Biochemist: The target is an X-Tfes XVIPCD domain-containing protein from Xanthomonas.

Target sequence: MPPRQGAVSPLQDPLHRQAEDAVRRLEQGLGRDYDANSARLAASSAHLAKEHGLSRIDHVVLSEKTKSVQQGENVFVIEGALSDPAHKMAHMKTNDAIAQPVEQSLAQLQALGETQRQQQSQQQEQQEQQREQSITPQHRMV

Starting minibinder: QSEEEKFLEEIFGDEDAYKYILNNGLSEKQKSDLRNLKFQFELGVISAKIIVKSNPDFVKVLKKLAKEFKKEKQ

The two are predicted to dock like this:
């Protein structure tokens, strides 16, 4: 019996693991347990990061109260050091991040990854076709 | 209210001050950093205060420009 293709389960997206780690640190800093909302936030943060072209997640932080922003109203997903003014950041409303079930956010993350891989494969095929068309046709093989 | 918060309110709470600072003597990297800092401050990111505390040379440049703006308004 031949081995089944894909018998090894797909690995967790690295952004999802990184988001889980960053959200755990966030909850620890707030003195809170990692709960169902933490899991929803982590999955939503991973999807947001991939959607915005982040290569990794180093921090997940919440907004502090300002004149126009409530405490915890926004969540920020950060690649780079908090002290680096050039770090990359994406954000969303915290309520939106925790409103979506984990499974839905992970499905969106997977679908986005598949779309990005498909676009890369099409670009590579177009580049290879252009390279092959630039090779002289005098090469006559049987 | 921290000293970092007072500084951020000073440079971003007055749109004319911000525009002067942005357009008078900053490198392209410093302009990008200033825009990122403003965005984070307006969204309430704790990182804005951390950036101010951790980047004294950048902050010194911004304070100099803020002071120049105040002199030109007189």
């Amino acid at each position: 019996m031949p081995p089944r293709q894909g018998a090894v389960s797909p690995l967790q997206d690295p952004l999802h693991r990184q988001a889980e780690d960053a959200v755990r640190r966030l909850e620890q800093g707030l003195g809170r347990d990692y709960d169902a909302n933490s899991a929803r936030l982590a999955a939503s943060s991973a999807h947001l990061a991939k959607e915005h072209g982040l290569s990794r997640i180093d921090h997940v932080v919440l907004s502090e109260k300002t004149k126009s922003v409530q405490q915890g109203e926004n969540v920020f997903v950060i690649e780079g050091a908090l002290s680096d003014p050039a770090h990359k950041m994406a954000h969303m409303k915290t309520n939106d991040a925790i409103a979506q079930p984990v499974e839905q956010s992970l499905a969106q993350l997977q679908a986005l990854g598949e779309t990005q891989r498909q676009q890369q494969s099409q670009q590579q095929e177009q580049q290879e076709q252009q390279r092959e068309q630039s090779i002289t046709p005098q090469h006559r093989m049987v | 209210q921290s000293e970092e918060e007072k500084f951020l309110e000073e440079i971003f709470g007055d749109e004319d001050a911000y525009k002067y600072i942005l357009n008078n003597g900053l490198s392209e990297k410093q302009k990008s950093d200033l825009r990122n800092l403003k965005f984070q401050f307006e969204l309430g990111v704790i990182s804005a205060k951390i950036i101010v505390k951790s980047n004294p040379d950048f902050v010194k440049v911004l304070k100099k420009l803020a002071k120049e703006f105040k002199k030109e308004k007189q």

Structural biologist: All structures and binding effects here are predictions from modelled interfaces, not measurements.

Biochemist: The first mutant is Gly44→Ala. This binder loop residue makes a backbone-to-backbone hydrogen bond with target Glu64. Is predicted binding up, down or flat?

Structural biologist: Down, sharply, and the model cannot place the binder reliably. Glycine may allow a backbone shape here that a side chain disfavors.

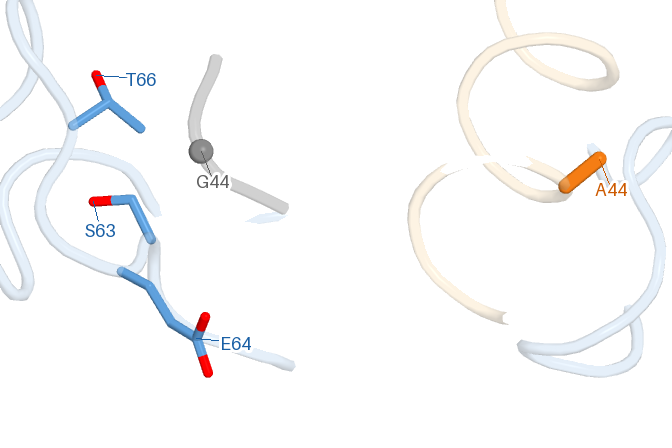
Gly44→Ala laid onto the earlier design's pose near Ser63, Glu64 and Thr66, with the old side chain gray, the new one orange and target residues blue. The close-ups each come from a single predicted structure, whose polar contacts are dashed; a bond that most other predictions lack is treated as absent in the text.

Biochemist: In the binder's third helix, Gln40 hydrogen-bonds to target His87 and rests against Met89. What's the predicted outcome of Gln40→Trp?

Structural biologist: An improvement, making this the best design so far. Tryptophan lies against target Pro85 and His87, and its broad ring probably covers that loop better. Binder Ser47 also gains a hydrogen bond to His87.

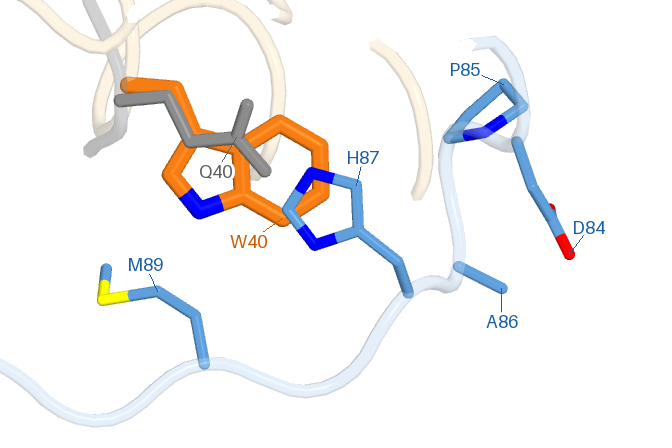
Gln40→Trp beside target Pro85, His87 and Met89.

Biochemist: Keeping Trp40, take Lys49→Arg in the fourth helix, where lysine forms a salt bridge with target Glu64. Is the modelled effect enhancing, neutral or detrimental?

Structural biologist: Neutral. Arginine makes the same bridge, so either positive side chain seems adequate. Lysine stays.

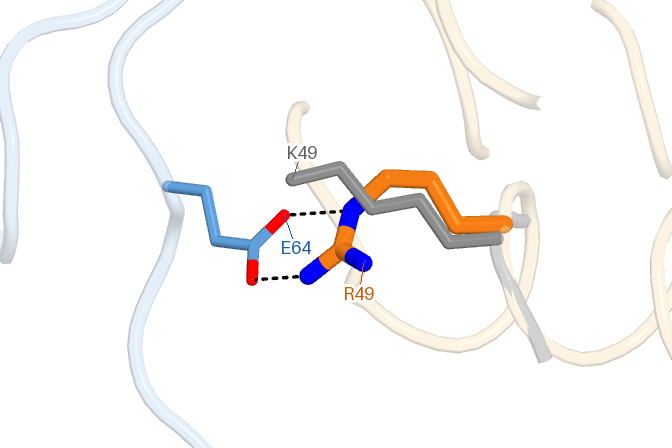
Lys49→Arg with target Glu64.

Biochemist: Gly44→Arg replaces the glycine bonded to target Glu64's backbone. True or false: it is predicted to bind less tightly than the best design so far.

Structural biologist: True. Arginine contacts target Val61 and Glu64 and hydrogen-bonds to Leu62's backbone, but the original backbone bond disappears. Those additions may partly offset losing glycine, which would explain why it suffers less than alanine.

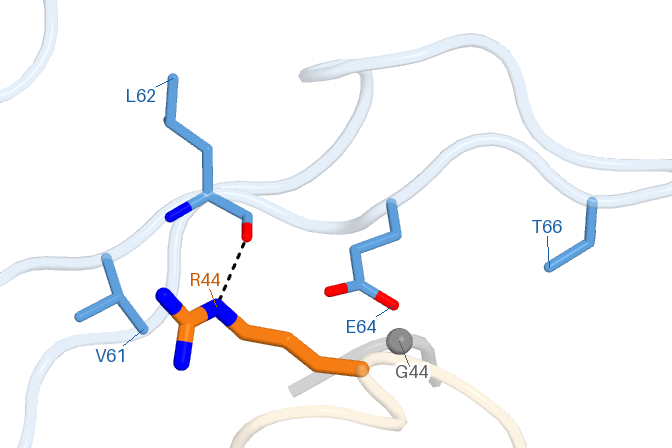
Gly44→Arg among target Val61, Leu62, Glu64 and Thr66.

Biochemist: Leu43, ending the binder's third helix, leans on target Phe76. What does Leu43→Glu do to computed binding strength?

Structural biologist: It increases, and Glu43 is carried forward. Glutamate still leans on Phe76, so the contacts don't explain the gain.

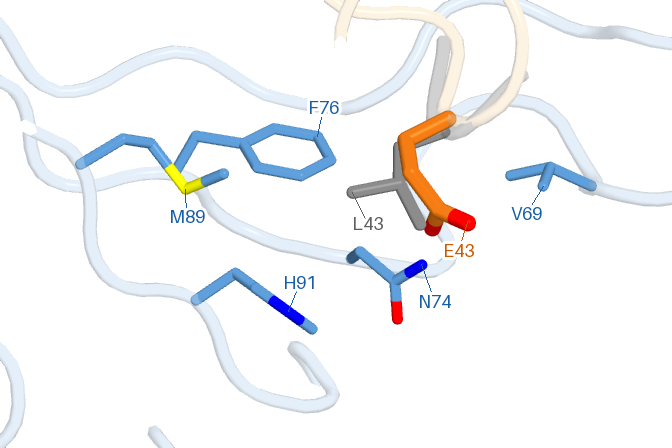
Leu43→Glu near target Val69, Asn74, Phe76 and His91.

Biochemist: Then Glu43→Gln removes the charge from that side chain against target Phe76. Up, down or flat in the prediction?

Structural biologist: Down, although glutamine keeps that contact and adds a hydrogen bond to target Asn74. Since glutamate beats both neutral residues, its charge may matter, though no salt bridge appears.

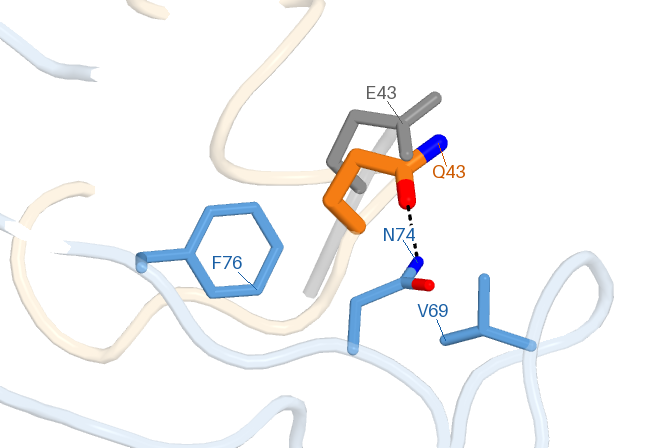
Glu43→Gln near target Val69, Asn74 and Phe76.

Biochemist: Ile51, in the fourth helix, lies across target Ser83, Asp84 and Pro85. What outcome is expected for Ile51→Leu?

Structural biologist: A reduction. Leucine holds only Pro85, and binder Asn55 loses its packing against that proline. Isoleucine's branch near the backbone probably fits this loop more closely.

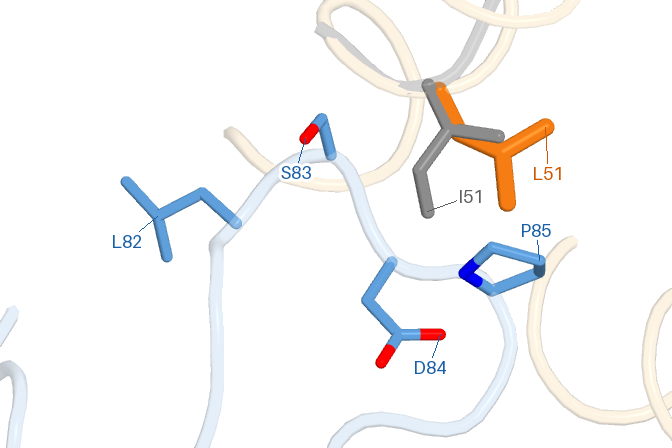
Ile51→Leu along target Leu82, Ser83, Asp84 and Pro85.

Biochemist: Binder loop residue Asn55 hydrogen-bonds to target Ser83's backbone and touches Pro85. How would you classify Asn55→Ile for predicted affinity?

Structural biologist: Strongly detrimental. Isoleucine only grazes those residues, and binder Ile51 loses target Asp84. A hydrocarbon side chain cannot replace the amide's hydrogen bond, which is the likely cost.

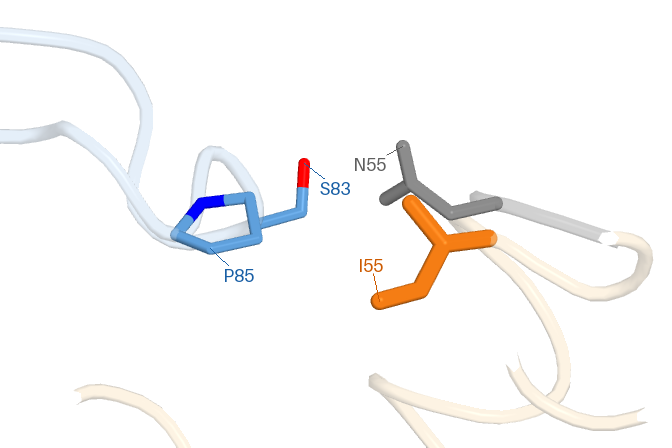
Asn55→Ile near target Ser83 and Pro85.

Biochemist: Asn36, in the third helix, hydrogen-bonds to target Pro85's backbone. True or false: Asn36→Ile weakens modelled binding.

Structural biologist: True, by a wide margin. Isoleucine scarcely reaches Pro85. Binder Phe39 and Trp40 gain contact with target Phe76, but Ser47's bond to target His87 and Lys49's salt bridge vanish. Asn36 may therefore hold the whole binder in register.

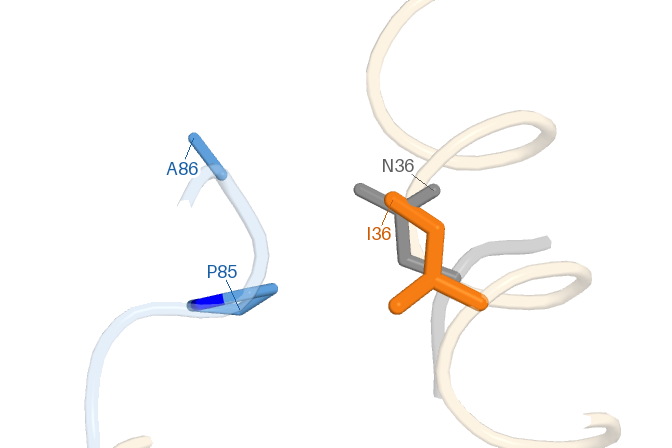
Asn36→Ile near target Pro85 and Ala86.

Biochemist: Asn55→His changes the residue that bonds to target Ser83 and touches Pro85. What is the impact on predicted binding strength?

Structural biologist: It decreases greatly, with no dependable binding arrangement to inspect. Histidine can form hydrogen bonds, so polarity alone seems insufficient; asparagine's size and geometry probably matter too.

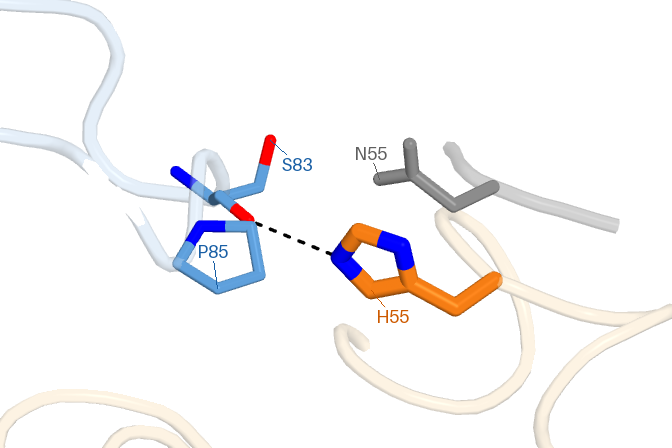
Asn55→His with target Ser83 and Pro85.

Biochemist: Ile46 begins the binder's fourth helix and touches target Glu64. With Ile46→Pro, does computed binding go up, down or stay flat?

Structural biologist: Up, giving a new best design so far. Proline nestles against target Val61, Leu62, Glu64 and Phe76. Trp40 gains a hydrogen bond to target Pro85's backbone, while Glu43 and Asn55 lose some packing. Proline suits helix starts, and its compact ring likely fits this largely nonpolar patch.

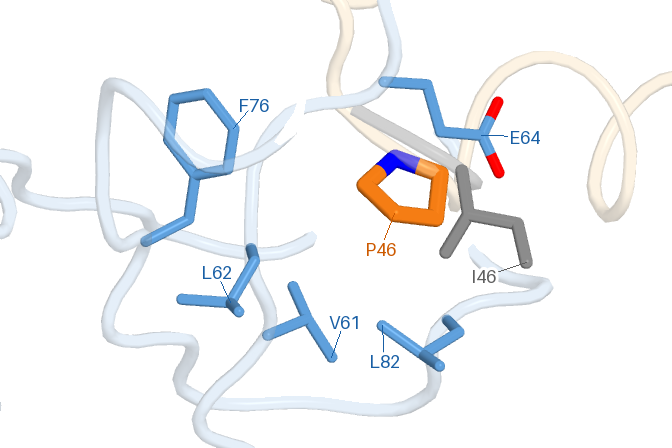
Ile46→Pro among target Val61, Leu62, Glu64, Phe76 and Leu82.

Biochemist: With Pro46 in place, what's the predicted result of Glu42→Ala? This third-helix glutamate only skims target Thr66, Ser68 and Val69.

Structural biologist: No meaningful shift, so glutamate stays. Alanine is just as peripheral, and contact gains and losses elsewhere apparently balance.

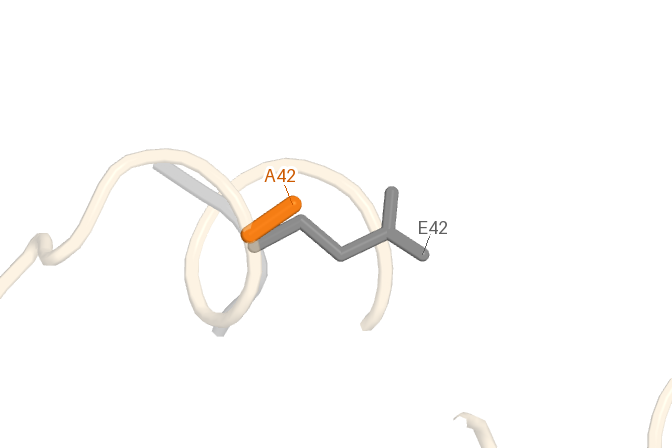
Glu42→Ala, with no target residue close enough to be drawn.

Biochemist: Ile50, in the fourth helix, sits against target Leu82 and Ser83. Is Ile50→Leu expected to be enhancing, neutral or detrimental?

Structural biologist: Detrimental. Leucine touches the same pair, but Trp40 loses its bond to target Pro85 and its contact with Met89. The different branching may nudge the binder, though neutral Glu42→Ala also loses that bond, so the cause is uncertain.

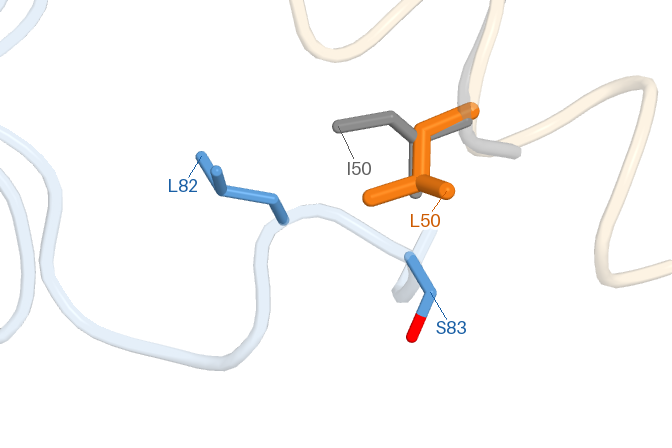
Ile50→Leu against target Leu82 and Ser83.

Biochemist: Ser47, on the same helix, touches target Leu82 and hydrogen-bonds to His87. True or false: Ser47→Thr is predicted to bind less tightly.

Structural biologist: True, much less tightly. Threonine loses that bond and makes only glancing contacts. Trp40 shifts, Pro46 leaves target Phe76 and Ile51 leaves Asp84. The extra methyl group probably crowds a tight spot.

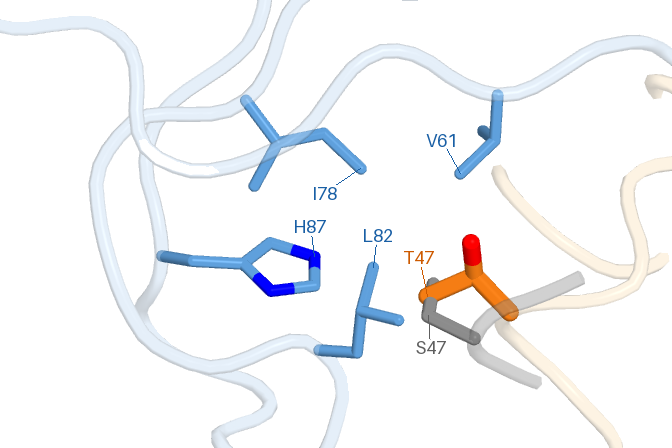
Ser47→Thr among target Val61, Ile78, Leu82 and His87.

Biochemist: Binder Trp40 now bonds to target Pro85's backbone and covers His87 and Met89. How does Trp40→Tyr affect modelled binding strength?

Structural biologist: It is essentially unaffected, and tryptophan stays. Tyrosine covers all three and hydrogen-bonds to the backbone at Pro85 and His87. Either aromatic ring with a hydrogen-bond donor seems to serve.

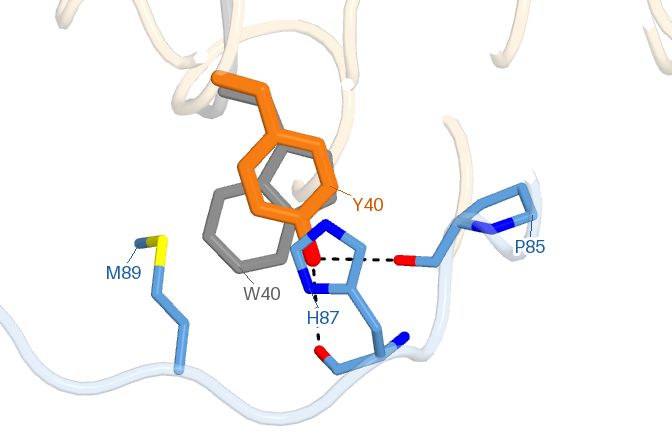
Trp40→Tyr beside target Pro85, His87 and Met89.

Biochemist: Pro46→Met replaces the ring touching target Val61, Leu62, Glu64 and Phe76. Is the prediction up, down or flat?

Structural biologist: Far down. Methionine gives up all four and reaches target Leu82 instead. As isoleucine also trails proline, shape and backbone rigidity seem to count for more than hydrophobicity alone.

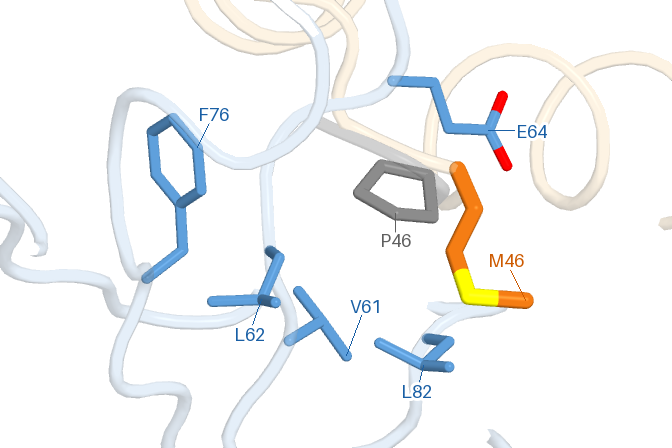
Pro46→Met near target Val61, Leu62, Glu64, Phe76 and Leu82.

Biochemist: What's the computed outcome of Ser47→Asn, at the serine that touches target Leu82 and bonds to His87?

Structural biologist: A large reduction. Asparagine keeps both interactions, yet Pro46 again loses target Phe76 and Ile51 loses Asp84. With threonine, this suggests that a larger side chain displaces its neighbors, whether or not the hydrogen bond survives.

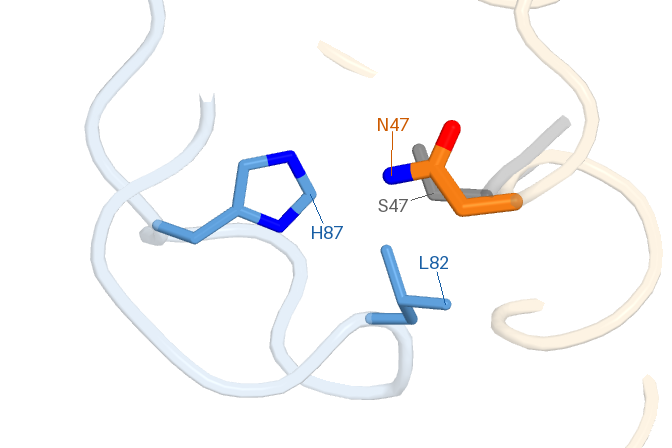
Ser47→Asn with target Leu82 and His87.

Biochemist: Glu42→Lys reverses the charge of a residue just brushing target Thr66, Ser68 and Val69. Enhancing, neutral or detrimental for predicted affinity?

Structural biologist: Neutral, and it isn't kept. Lysine remains at the fringe. Negative, uncharged and positive residues fare alike, suggesting that this position contributes little.

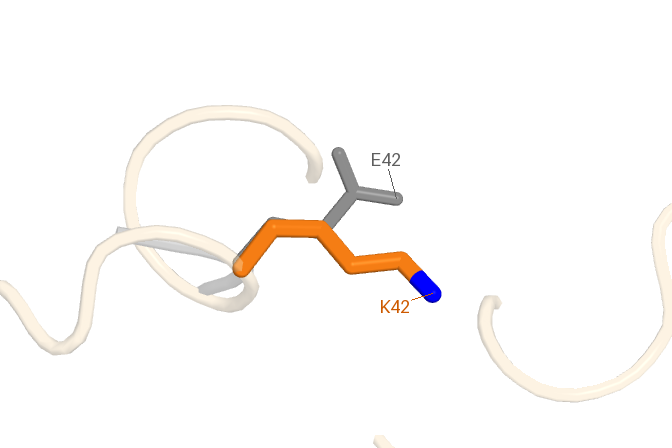
Glu42→Lys, with no target residue near enough to be shown.

Biochemist: Which design is best overall?

Structural biologist: The one carrying Gln40→Trp/Leu43→Glu/Ile46→Pro, which is predicted to bind far better than the start, in a confidently modelled complex.

Its sequence is: QSEEEKFLEEIFGDEDAYKYILNNGLSEKQKSDLRNLKFWFEEGVPSAKIIVKSNPDFVKVLKKLAKEFKKEKQ

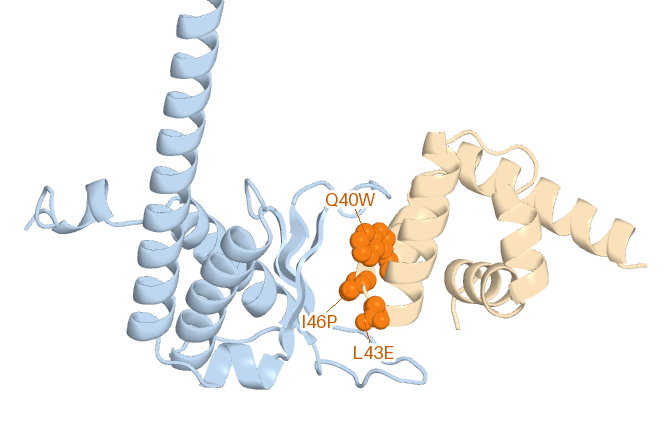
The whole final complex, with the target pale blue, the binder pale orange and side chains that differ from the start as orange spheres.

Biochemist: So what does this target want from a binder?

Structural biologist: The predictions favor a close fit around the target loop from Leu82 to His87. Binder Asn36 and Asn55 supply amides to its backbone, Ile50 and Ile51 pack along it, and little Ser47 bonds to His87. Binder position 40 suits tryptophan or tyrosine, covering target His87 and Met89.

Alongside, they favor Gly44 for the backbone bond to target Glu64, lysine or arginine at 49 to pair with its charge, and Pro46 against target Val61, Leu62 and Phe76. Glutamate is preferred at binder position 43, for unclear reasons, while 42 is tolerant.

The changes to avoid, going by these models, are adding a side chain at 44, enlarging Ser47, replacing either asparagine, putting a long flexible residue at 46, and swapping Ile50 or Ile51 for leucine.